# Substitutions in an antibody Fv against a transcriptional regulator

The target is a transcriptional regulator: MYLCISGFLRGVNVDDSLKFDLDLKESYNSRILQLLGHRSLNAMAEGEWLLTKEQVIEISKIIGESLPTDLDLFIGVLA

The starting Fv, with VH and VL each numbered sequentially: VH: QVQLVQSGAEVKKPGASVKVSCKAFGYTKGFRTSHWVRQAPGQGLEWVGWIYRHKDNANYAQKFQGRVTMTRDTSISTAYMELSRLRSDDTAVYYCARNLVNKPGFYIWGQGTMVTVSS VL: DIQMTQSPSSVSASVGDRVTIACRASESIDNDLNWYQQRPGKAPQLLIYAADNLESGVPSRFSGSGSGTDFTLTINSLQPEDFATYYCQQSSVLPWTFGGGTKLEIK

Backbone model:
Amino acid sequence: MYLCISGFLRGVNVDDSLKFDLDLKESYNSRILQLLGHRSLNAMAEGEWLLTKEQVIEISKIIGESLPTDLDLFIGVLA
Amino acid sequence: QVQLVQSGAEVKKPGASVKVSCKAFGYTKGFRTSHWVRQAPGQGLEWVGWIYRHKDNANYAQKFQGRVTMTRDTSISTAYMELSRLRSDDTAVYYCARNLVNKPGFYIWGQGTMVTVSS
Amino acid sequence: DIQMTQSPSSVSASVGDRVTIACRASESIDNDLNWYQQRPGKAPQLLIYAADNLESGVPSRFSGSGSGTDFTLTINSLQPEDFATYYCQQSSVLPWTFGGGTKLEIK
């Protein structure tokens, strides 16, 4: 199992197409899971999770990559 | 509000395949994963699997592995579940379902699709 | 797989009664437990998520409790519209599994 970040336009918008897509290495799973407060990837896998601005900043530090600041970013679990 | 509308009832013979569709209406921004749950007549609920909306990434309950394929067409907001090599014990109502953002639990359900497998 | 065991399998009660339904997980699922109501001929409807969080629009006579392996759904003043089958469902470990259901019949 690994994490994926998906980005969509903010607000009420007819365009619901994917604007950003980033698969994360499994080596980040533990640190990101702890940051988000989920007990396990399995428990996280049922839902979809909107990242807060602070969470986006912290994940960006963990993975060493910049993330879009003008999108709604969701994080989910892929198998 | 988001509404899920499924394809109509199907009658199939053993060994055939069935493909059930689930179309989303309304604003669906944020969550795109589609779950499938079935219910045999007079029986409980059984999770079949899920598909992530923008990837060919699906997770199936082991019981259905090798017989189920979940796909999607994002251009028409539709998810599909195909079950092959049908048996009489596959007779059930098949539901599509989704979570709300940041909440566990299947809040949004389709109306269900009855699939009957009989000789 | 996590086995979910519901009890009782059916219950008969009168309008105004307090009804309690139990759900037990075969291993700890912390609070990753959801409750559904299914009326005859209808899709399931989410009542409670994460053990004790009442879903929007669900009457306050419904409540959930428990953590770990033992969970309870309570209806504190049974109404005629509560005649249905109730399912618990764990969302802690794939595959997501449901209890066998509890059919609530009104006397």
């Amino acid at each position: 199992m690994y994490l994926c970040i998906s980005g969509f336009l903010r607000g009420v918008n007819v365009d619901d197409s994917l604007k950003f897509d980033l698969d994360l290495k499994e080596s980040y799973n533990s640190r990101i899971l702890q940051l988000l407060g989920h007990r396990s990837l399995n428990a996280m896998a049922e839902g979809e999770w909107l990242l807060t601005k602070e969470q986006v900043i912290e994940i960006s530090k963990i993975i060493g990559e910049s993330l879009p600041t003008d999108l709604d970013l969701f994080i989910g679990v892929l198998a | 509000q988001v509404q899920l509308v499924q394809s109509g009832a199907e009658v199939k013979k053993p060994g055939a395949s069935v493909k059930v569709s689930c179309k989303a209406f309304g604003y669906t921004k944020g969550f795109r994963t589609s779950h499938w749950v079935r219910q045999a007549p007079g029986q409980g609920l059984e999770w079949v699997g899920w598909i992530y909306r923008h990837k060919d990434n699906a997770n199936y309950a082991q019981k259905f592995q090798g017989r189920v394929t979940m796909t999607r067409d994002t251009s028409i907001s539709t998810a599909y579940m195909e079950l092959s090599r049908l048996r009489s014990d596959d007779t059930a109502v098949y539901y599509c379902a989704r979570n709300l953002v940041n909440k566990p639990g299947f809040y949004i359900w389709g109306q269900g699709t009855m699939v009957t497998v009989s000789s | 797989d996590i086995q979910m065991t519901q009890s009782p399998s059916s219950v008969s009660a009168s309008v105004g009664d307090r009804v309690t339904i139990a759900c037990r997980a075969s291993e700890s699922i912390d609070n990753d437990l959801n409750w559904y109501q299914q009326r005859p001929g209808k899709a399931p409807q989410l009542l409670i998520y994460a053990a004790d969080n009442l879903e929007s629009g669900v009457p306050s006579r419904f409540s959930g409790s428990g953590s770990g392996t033992d969970f309870t759904l309570t209806i504190n003043s049974l109404q005629p519209e509560d005649f249905a089958t109730y399912y618990c469902q764990q969302s802690s470990v794939l595959p997501w599994t449901f209890g066998g259901g509890t059919k609530l019949e009104i006397k």

All structures and binding changes are computed predictions, unconfirmed by measurement.

## 1. VH Pro104 and VL Trp96

With arginine in place of both VH Pro104 and VL Trp96, binding is predicted to deteriorate sharply. The CDR-H3 proline only grazes target Glu46, whereas the CDR-L3 tryptophan rests against target Asn42, Ala45 and Glu46. Losing that broad ring may be costly, but the mutant cannot be placed reliably and neither substitution is isolated.

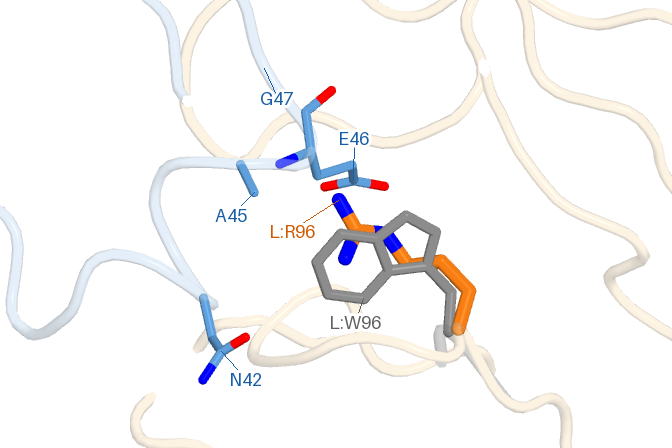
Arginine (orange) in place of VL Trp96 (gray), overlaid on the earlier pose beside target Asn42, Ala45, Glu46 and Gly47 (blue). In every panel, a dashed line is a polar contact in that particular model; the discussion ignores those that don't recur across predictions.

## 2. VL Ser92

Aspartate in place of VL Ser92 lowers predicted binding relative to the working design. This CDR-L3 serine hydrogen-bonds to target Arg39 and pairs backbones with target Ala43. An acid might seem to suit the arginine, and without a dependable mutant structure the loss remains unexplained.

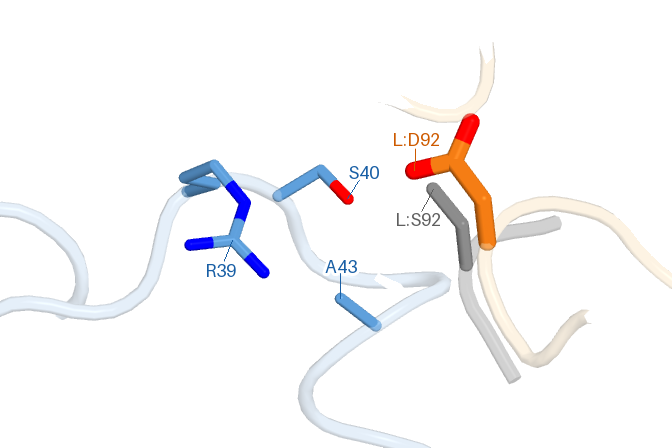
Aspartate in place of VL Ser92, near target Arg39, Ser40 and Ala43.

## 3. VH Val101

Once asparagine is in place of VH Val101, the Fv is expected to grip more loosely than the working design. The CDR-H3 valine lies against target Phe74. A polar amide probably suits that ring less well, although the new geometry is uncertain.

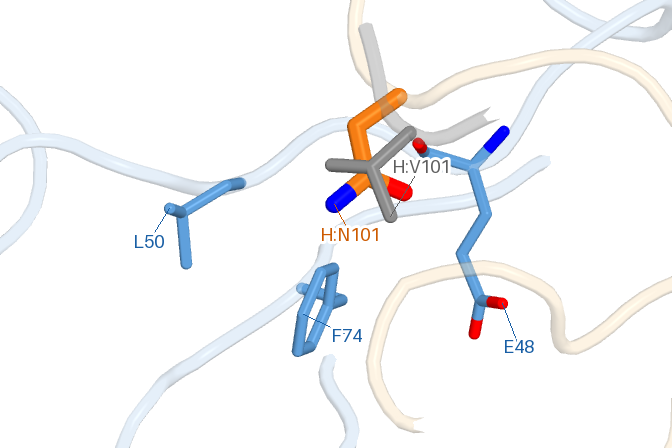
Asparagine in place of VH Val101, near target Glu48, Leu50 and Phe74.

## 4. VH Phe31 and Asn102

The mutant with alanine in place of VH Phe31 and phenylalanine in place of VH Asn102 is predicted to bind far less avidly. The original CDR-H1 ring scarcely reaches target Glu48. The CDR-H3 asparagine pairs backbones with that residue, contacts target Trp49 and hydrogen-bonds to the target's Leu50 backbone. Disturbing this network is a plausible cause, but no reliable structure emerges and either substitution could contribute.

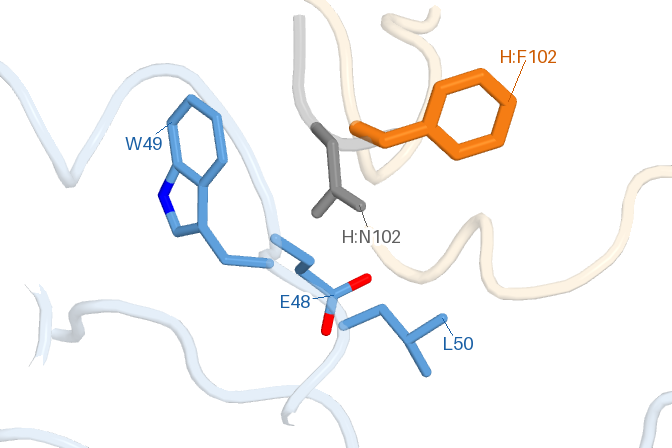
Phenylalanine in place of VH Asn102, near target Glu48, Trp49 and Leu50.

## 5. VL Leu94

With valine in place of VL Leu94, computed binding is worse than that of the working design. The CDR-L3 leucine meets target Met1. The shorter valine may not reach it, though the mutant's placement is unresolved.

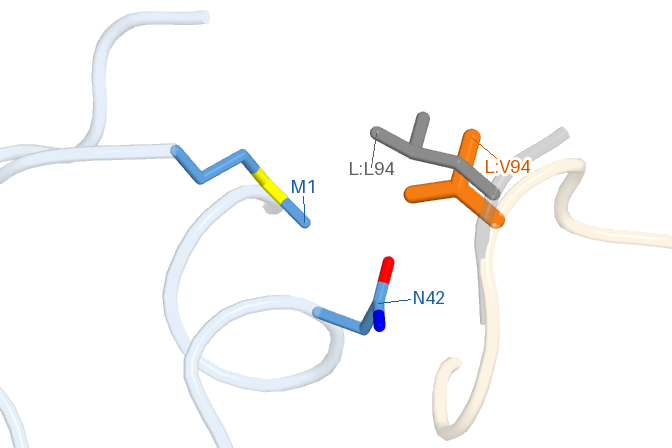
Valine in place of VL Leu94, near target Met1 and Asn42.

## 6. VH Gly30

With tyrosine in place of VH Gly30, binding is predicted to improve. The CDR-H1 glycine only brushes target Glu48 and Phe74. Tyrosine lies against Phe74 and hydrogen-bonds to target Asp72, apparently filling unused space with a ring and a polar tip. Nearby, target Asp16 trades a hydrogen bond with VH Thr28 for a salt bridge with VH Arg53. The substitution enters the working design.

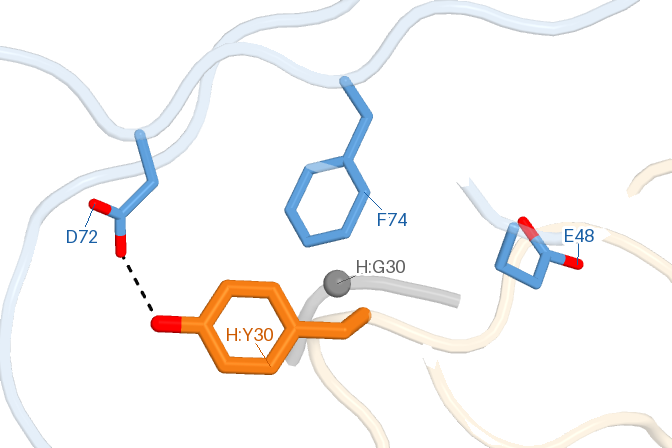
Tyrosine in place of VH Gly30, near target Glu48, Asp72 and Phe74.

## 7. VH Tyr30 and Gly105

Lysine in place of VH Tyr30, with tyrosine in place of VH Gly105, sends predicted binding far below the working design's. The ring against target Phe74 is removed, and added bulk in CDR-H3 may disrupt the glycine's backbone hydrogen bond to target Glu46. Both explanations are tentative without a trustworthy mutant structure.

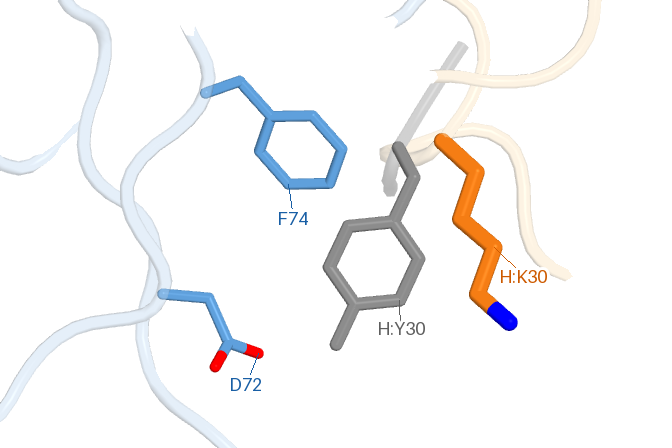
Lysine in place of VH Tyr30, overlaid on the earlier pose beside target Asp72 and Phe74.

## 8. VH Thr33 and VL Trp96

Once valine is in place of VH Thr33 and tyrosine in place of VL Trp96, the Fv is expected to grip more tightly. In CDR-H1, valine gives up threonine's hydrogen bonds to target Glu48 and finds no lasting partner. The tyrosine keeps a ring against target Glu46 and adds hydrogen bonds to the target backbone at Asn42 and Glu46, while VL Asn34 regains its bond to Glu46. These gains may outweigh the losses, but the substitutions' effects cannot be separated. Both are kept.

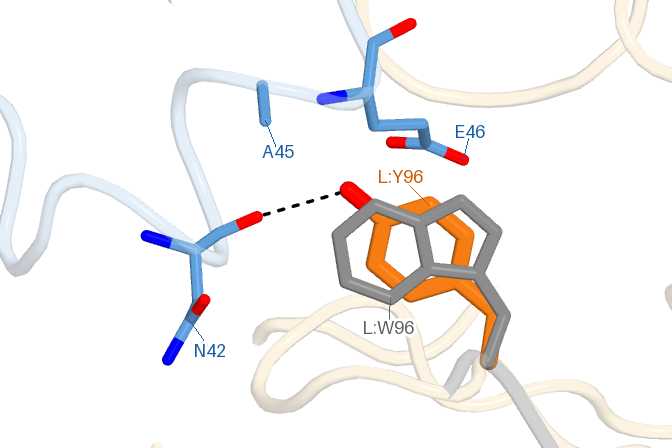
Tyrosine in place of VL Trp96, near target Asn42, Ala45 and Glu46.

## 9. VH Phe106 and VL Ser91

The mutant with valine in place of VH Phe106 and lysine in place of VL Ser91 should, by prediction, bind far less avidly. Both CDR3 positions adjoin target Glu46. Valine hardly reaches it, lysine keeps contact but loses serine's hydrogen bond, and VH His35 also disengages from it. Close fit around this glutamate seems to matter more than an opposite charge.

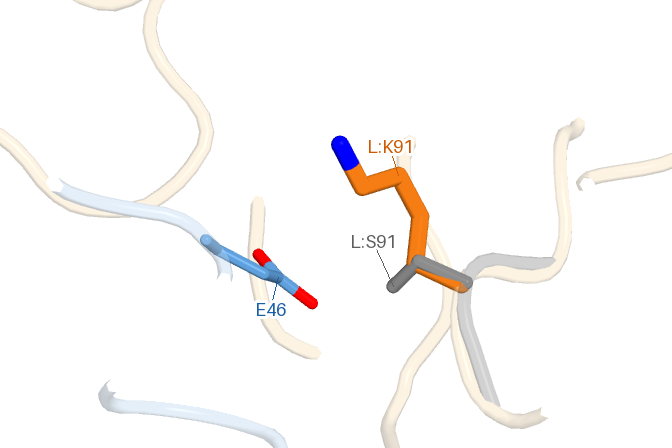
Lysine in place of VL Ser91 beside target Glu46, with the earlier binder overlaid on the new pose.

## 10. VH Tyr52

With lysine in place of VH Tyr52, modelled binding is better than that of the working design. This CDR-H2 lysine preserves the contact with target Leu78 and adds hydrogen bonds to the target backbone at Ala45 and Val77. Its methylenes probably supply the packing while its ammonium group reaches carbonyl oxygens. Among other shifts, VH Arg32 gains a salt bridge to target Glu48, and VH Asn99 loses a bond to the target's Glu46 backbone. The lysine is carried forward.

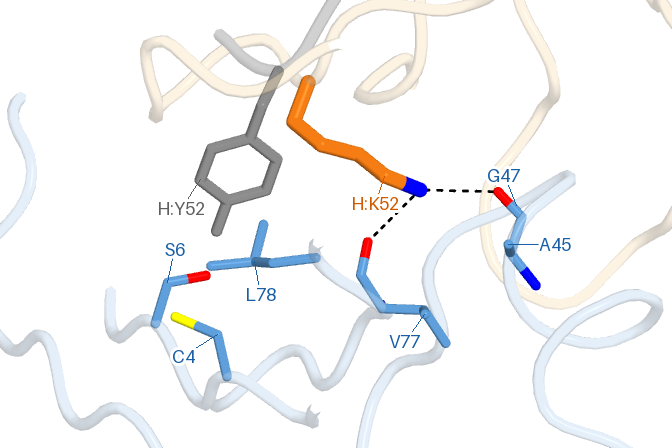
Lysine in place of VH Tyr52, near target Ser6, Ala45, Val77 and Leu78.

## 11. VL Ser92 and Leu94

With aspartate in place of VL Ser92 and glutamate in place of VL Leu94, binding is predicted to improve. Aspartate retains the backbone bond with target Ala43 and adds a salt bridge to target Arg39. Leucine by now rests against target Asn42, whereas glutamate only skims target Met1, Asn42 and Ala45. Aspartate alone is unfavorable in mutant 2, so the gain may depend on the glutamate or the intervening substitutions. Both acids join the working design.

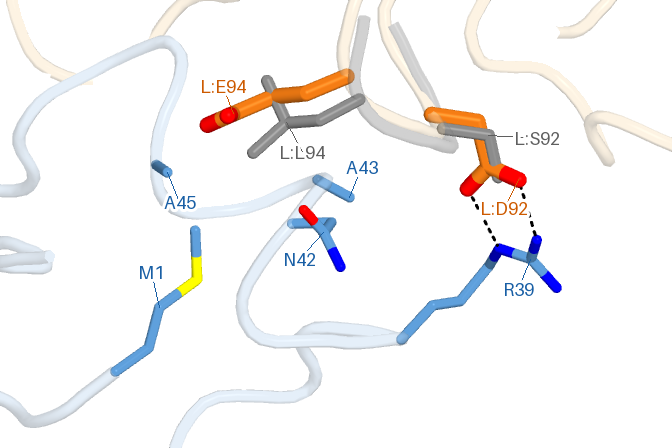
Aspartate and glutamate in place of VL Ser92 and Leu94, near target Met1, Arg39, Asn42, Ala43 and Ala45.

## 12. VL Asp30

Serine in place of VL Asp30 leaves predicted binding about level with the working design's. This CDR-L1 position still touches target Arg39 but loses its salt bridge, perhaps dispensable because VL Asp32 and Asp92 also engage that arginine. The aspartate stays.

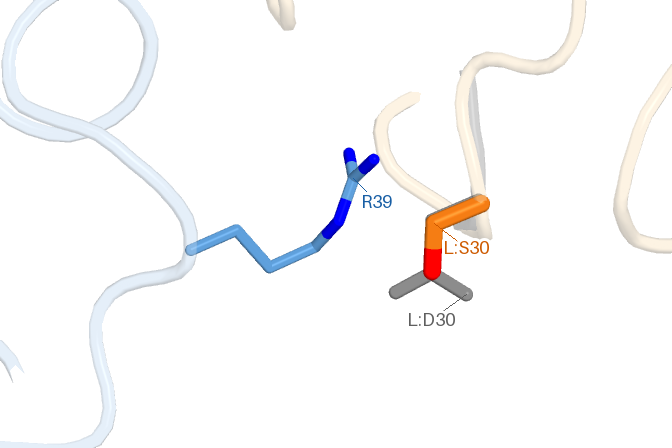
Serine in place of VL Asp30, near target Arg39.

## 13. VH Lys29

Once arginine is in place of VH Lys29, the Fv is expected to grip more loosely. The CDR-H1 lysine contacts target Phe74 and forms a salt bridge with target Asp72. Arginine keeps a hydrogen bond to the target's Leu9 backbone but turns toward target Phe8 and Gly11, while VH Tyr27 loses contact with target Val12. Conserving charge apparently does not compensate for the altered placement.

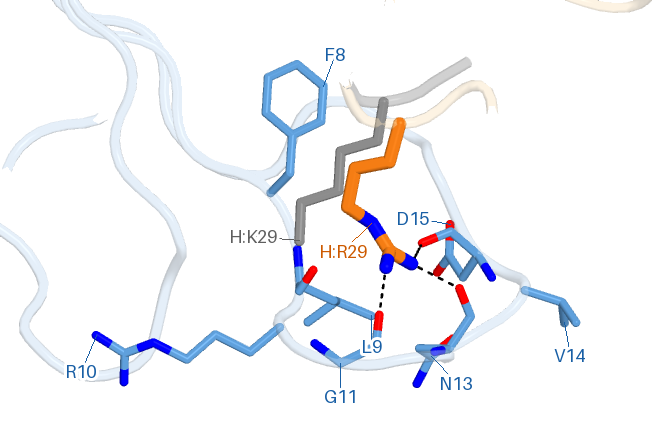
Arginine in place of VH Lys29, near target Phe8, Leu9, Arg10 and Gly11.

## 14. VH Asn57 and Pro104

The mutant with methionine in place of VH Asn57 and phenylalanine in place of VH Pro104 is predicted to bind far less avidly. In CDR-H2, methionine still touches target Leu78 and Ala79 but loses the hydrogen bond to the Ala79 backbone. Phenylalanine meets target Glu46 and Trp49 more fully than proline does, yet VH Trp50 parts from target Ala45 and Ala79. The added nonpolar contact seemingly fails to repay these losses, though either substitution could be responsible.

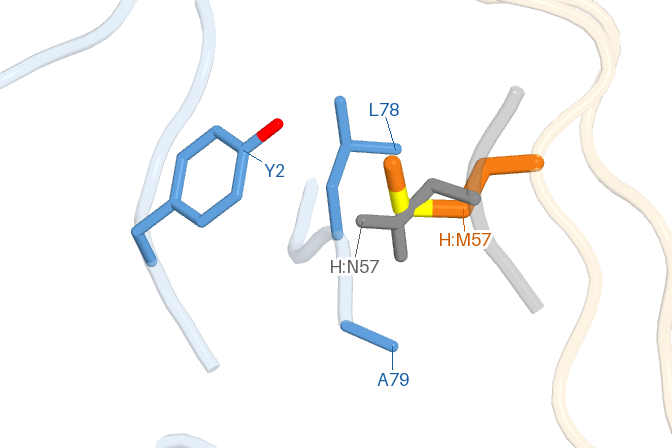
Methionine in place of VH Asn57, near target Tyr2, Leu78 and Ala79.

## 15. VL Asp92

With valine in place of VL Asp92, computed binding is on par with that of the working design. The backbone bond with target Ala43 survives, while the salt bridge to target Arg39 disappears. New contacts may compensate, as VL Asn31 hydrogen-bonds to that arginine and VL Val93 meets target Asn42. The substitution is not adopted.

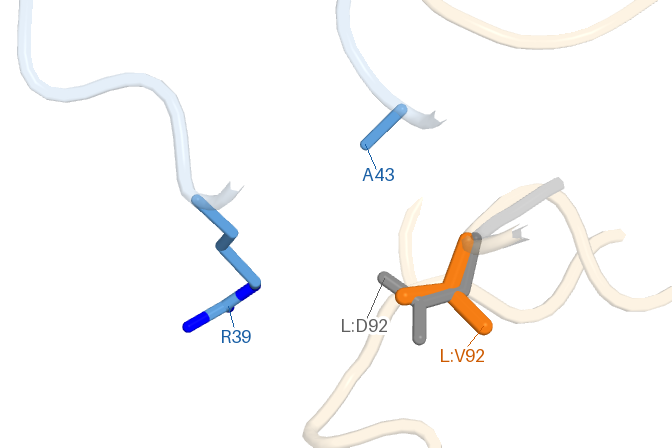
Valine in place of VL Asp92, near target Arg39 and Ala43.

## What the predictions favor

The best design is mutant 11, predicted to bind far better than the starting Fv. It carries VH Tyr30, Val33 and Lys52 with VL Asp92, Glu94 and Tyr96: VH: QVQLVQSGAEVKKPGASVKVSCKAFGYTKYFRVSHWVRQAPGQGLEWVGWIKRHKDNANYAQKFQGRVTMTRDTSISTAYMELSRLRSDDTAVYYCARNLVNKPGFYIWGQGTMVTVSS VL: DIQMTQSPSSVSASVGDRVTIACRASESIDNDLNWYQQRPGKAPQLLIYAADNLESGVPSRFSGSGSGTDFTLTINSLQPEDFATYYCQQSDVEPYTFGGGTKLEIK

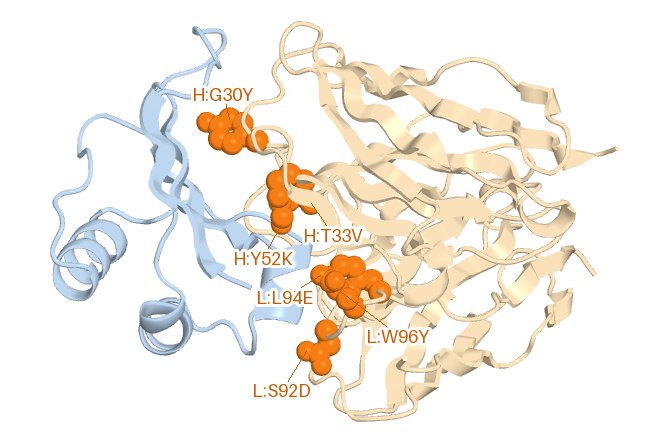
The final complex, with the target pale blue, the binder pale orange and the substituted side chains as orange spheres.

The predictions favor a close enclosure of target Glu46, with aromatic rings at VH 106 and VL 96 and small residues at VH 105 and VL 91. The target's Asp72 and Phe74 patch suits VH Lys29, Tyr30 and nonpolar Val101. Exposed target backbone is served by the hydrogen-bond donors VH Lys52, Asn57 and Asn102. Acidic VL residues meet target Arg39, although the acid at either VL 30 or VL 92 appears individually expendable.

The predictions disfavor arginine at VH 29 and asparagine at VH 101. Less certainly, because the evidence comes from paired substitutions, they argue against crowding target Glu46 with basic or bulky side chains and against exchanging backbone-binding asparagines for hydrophobic residues.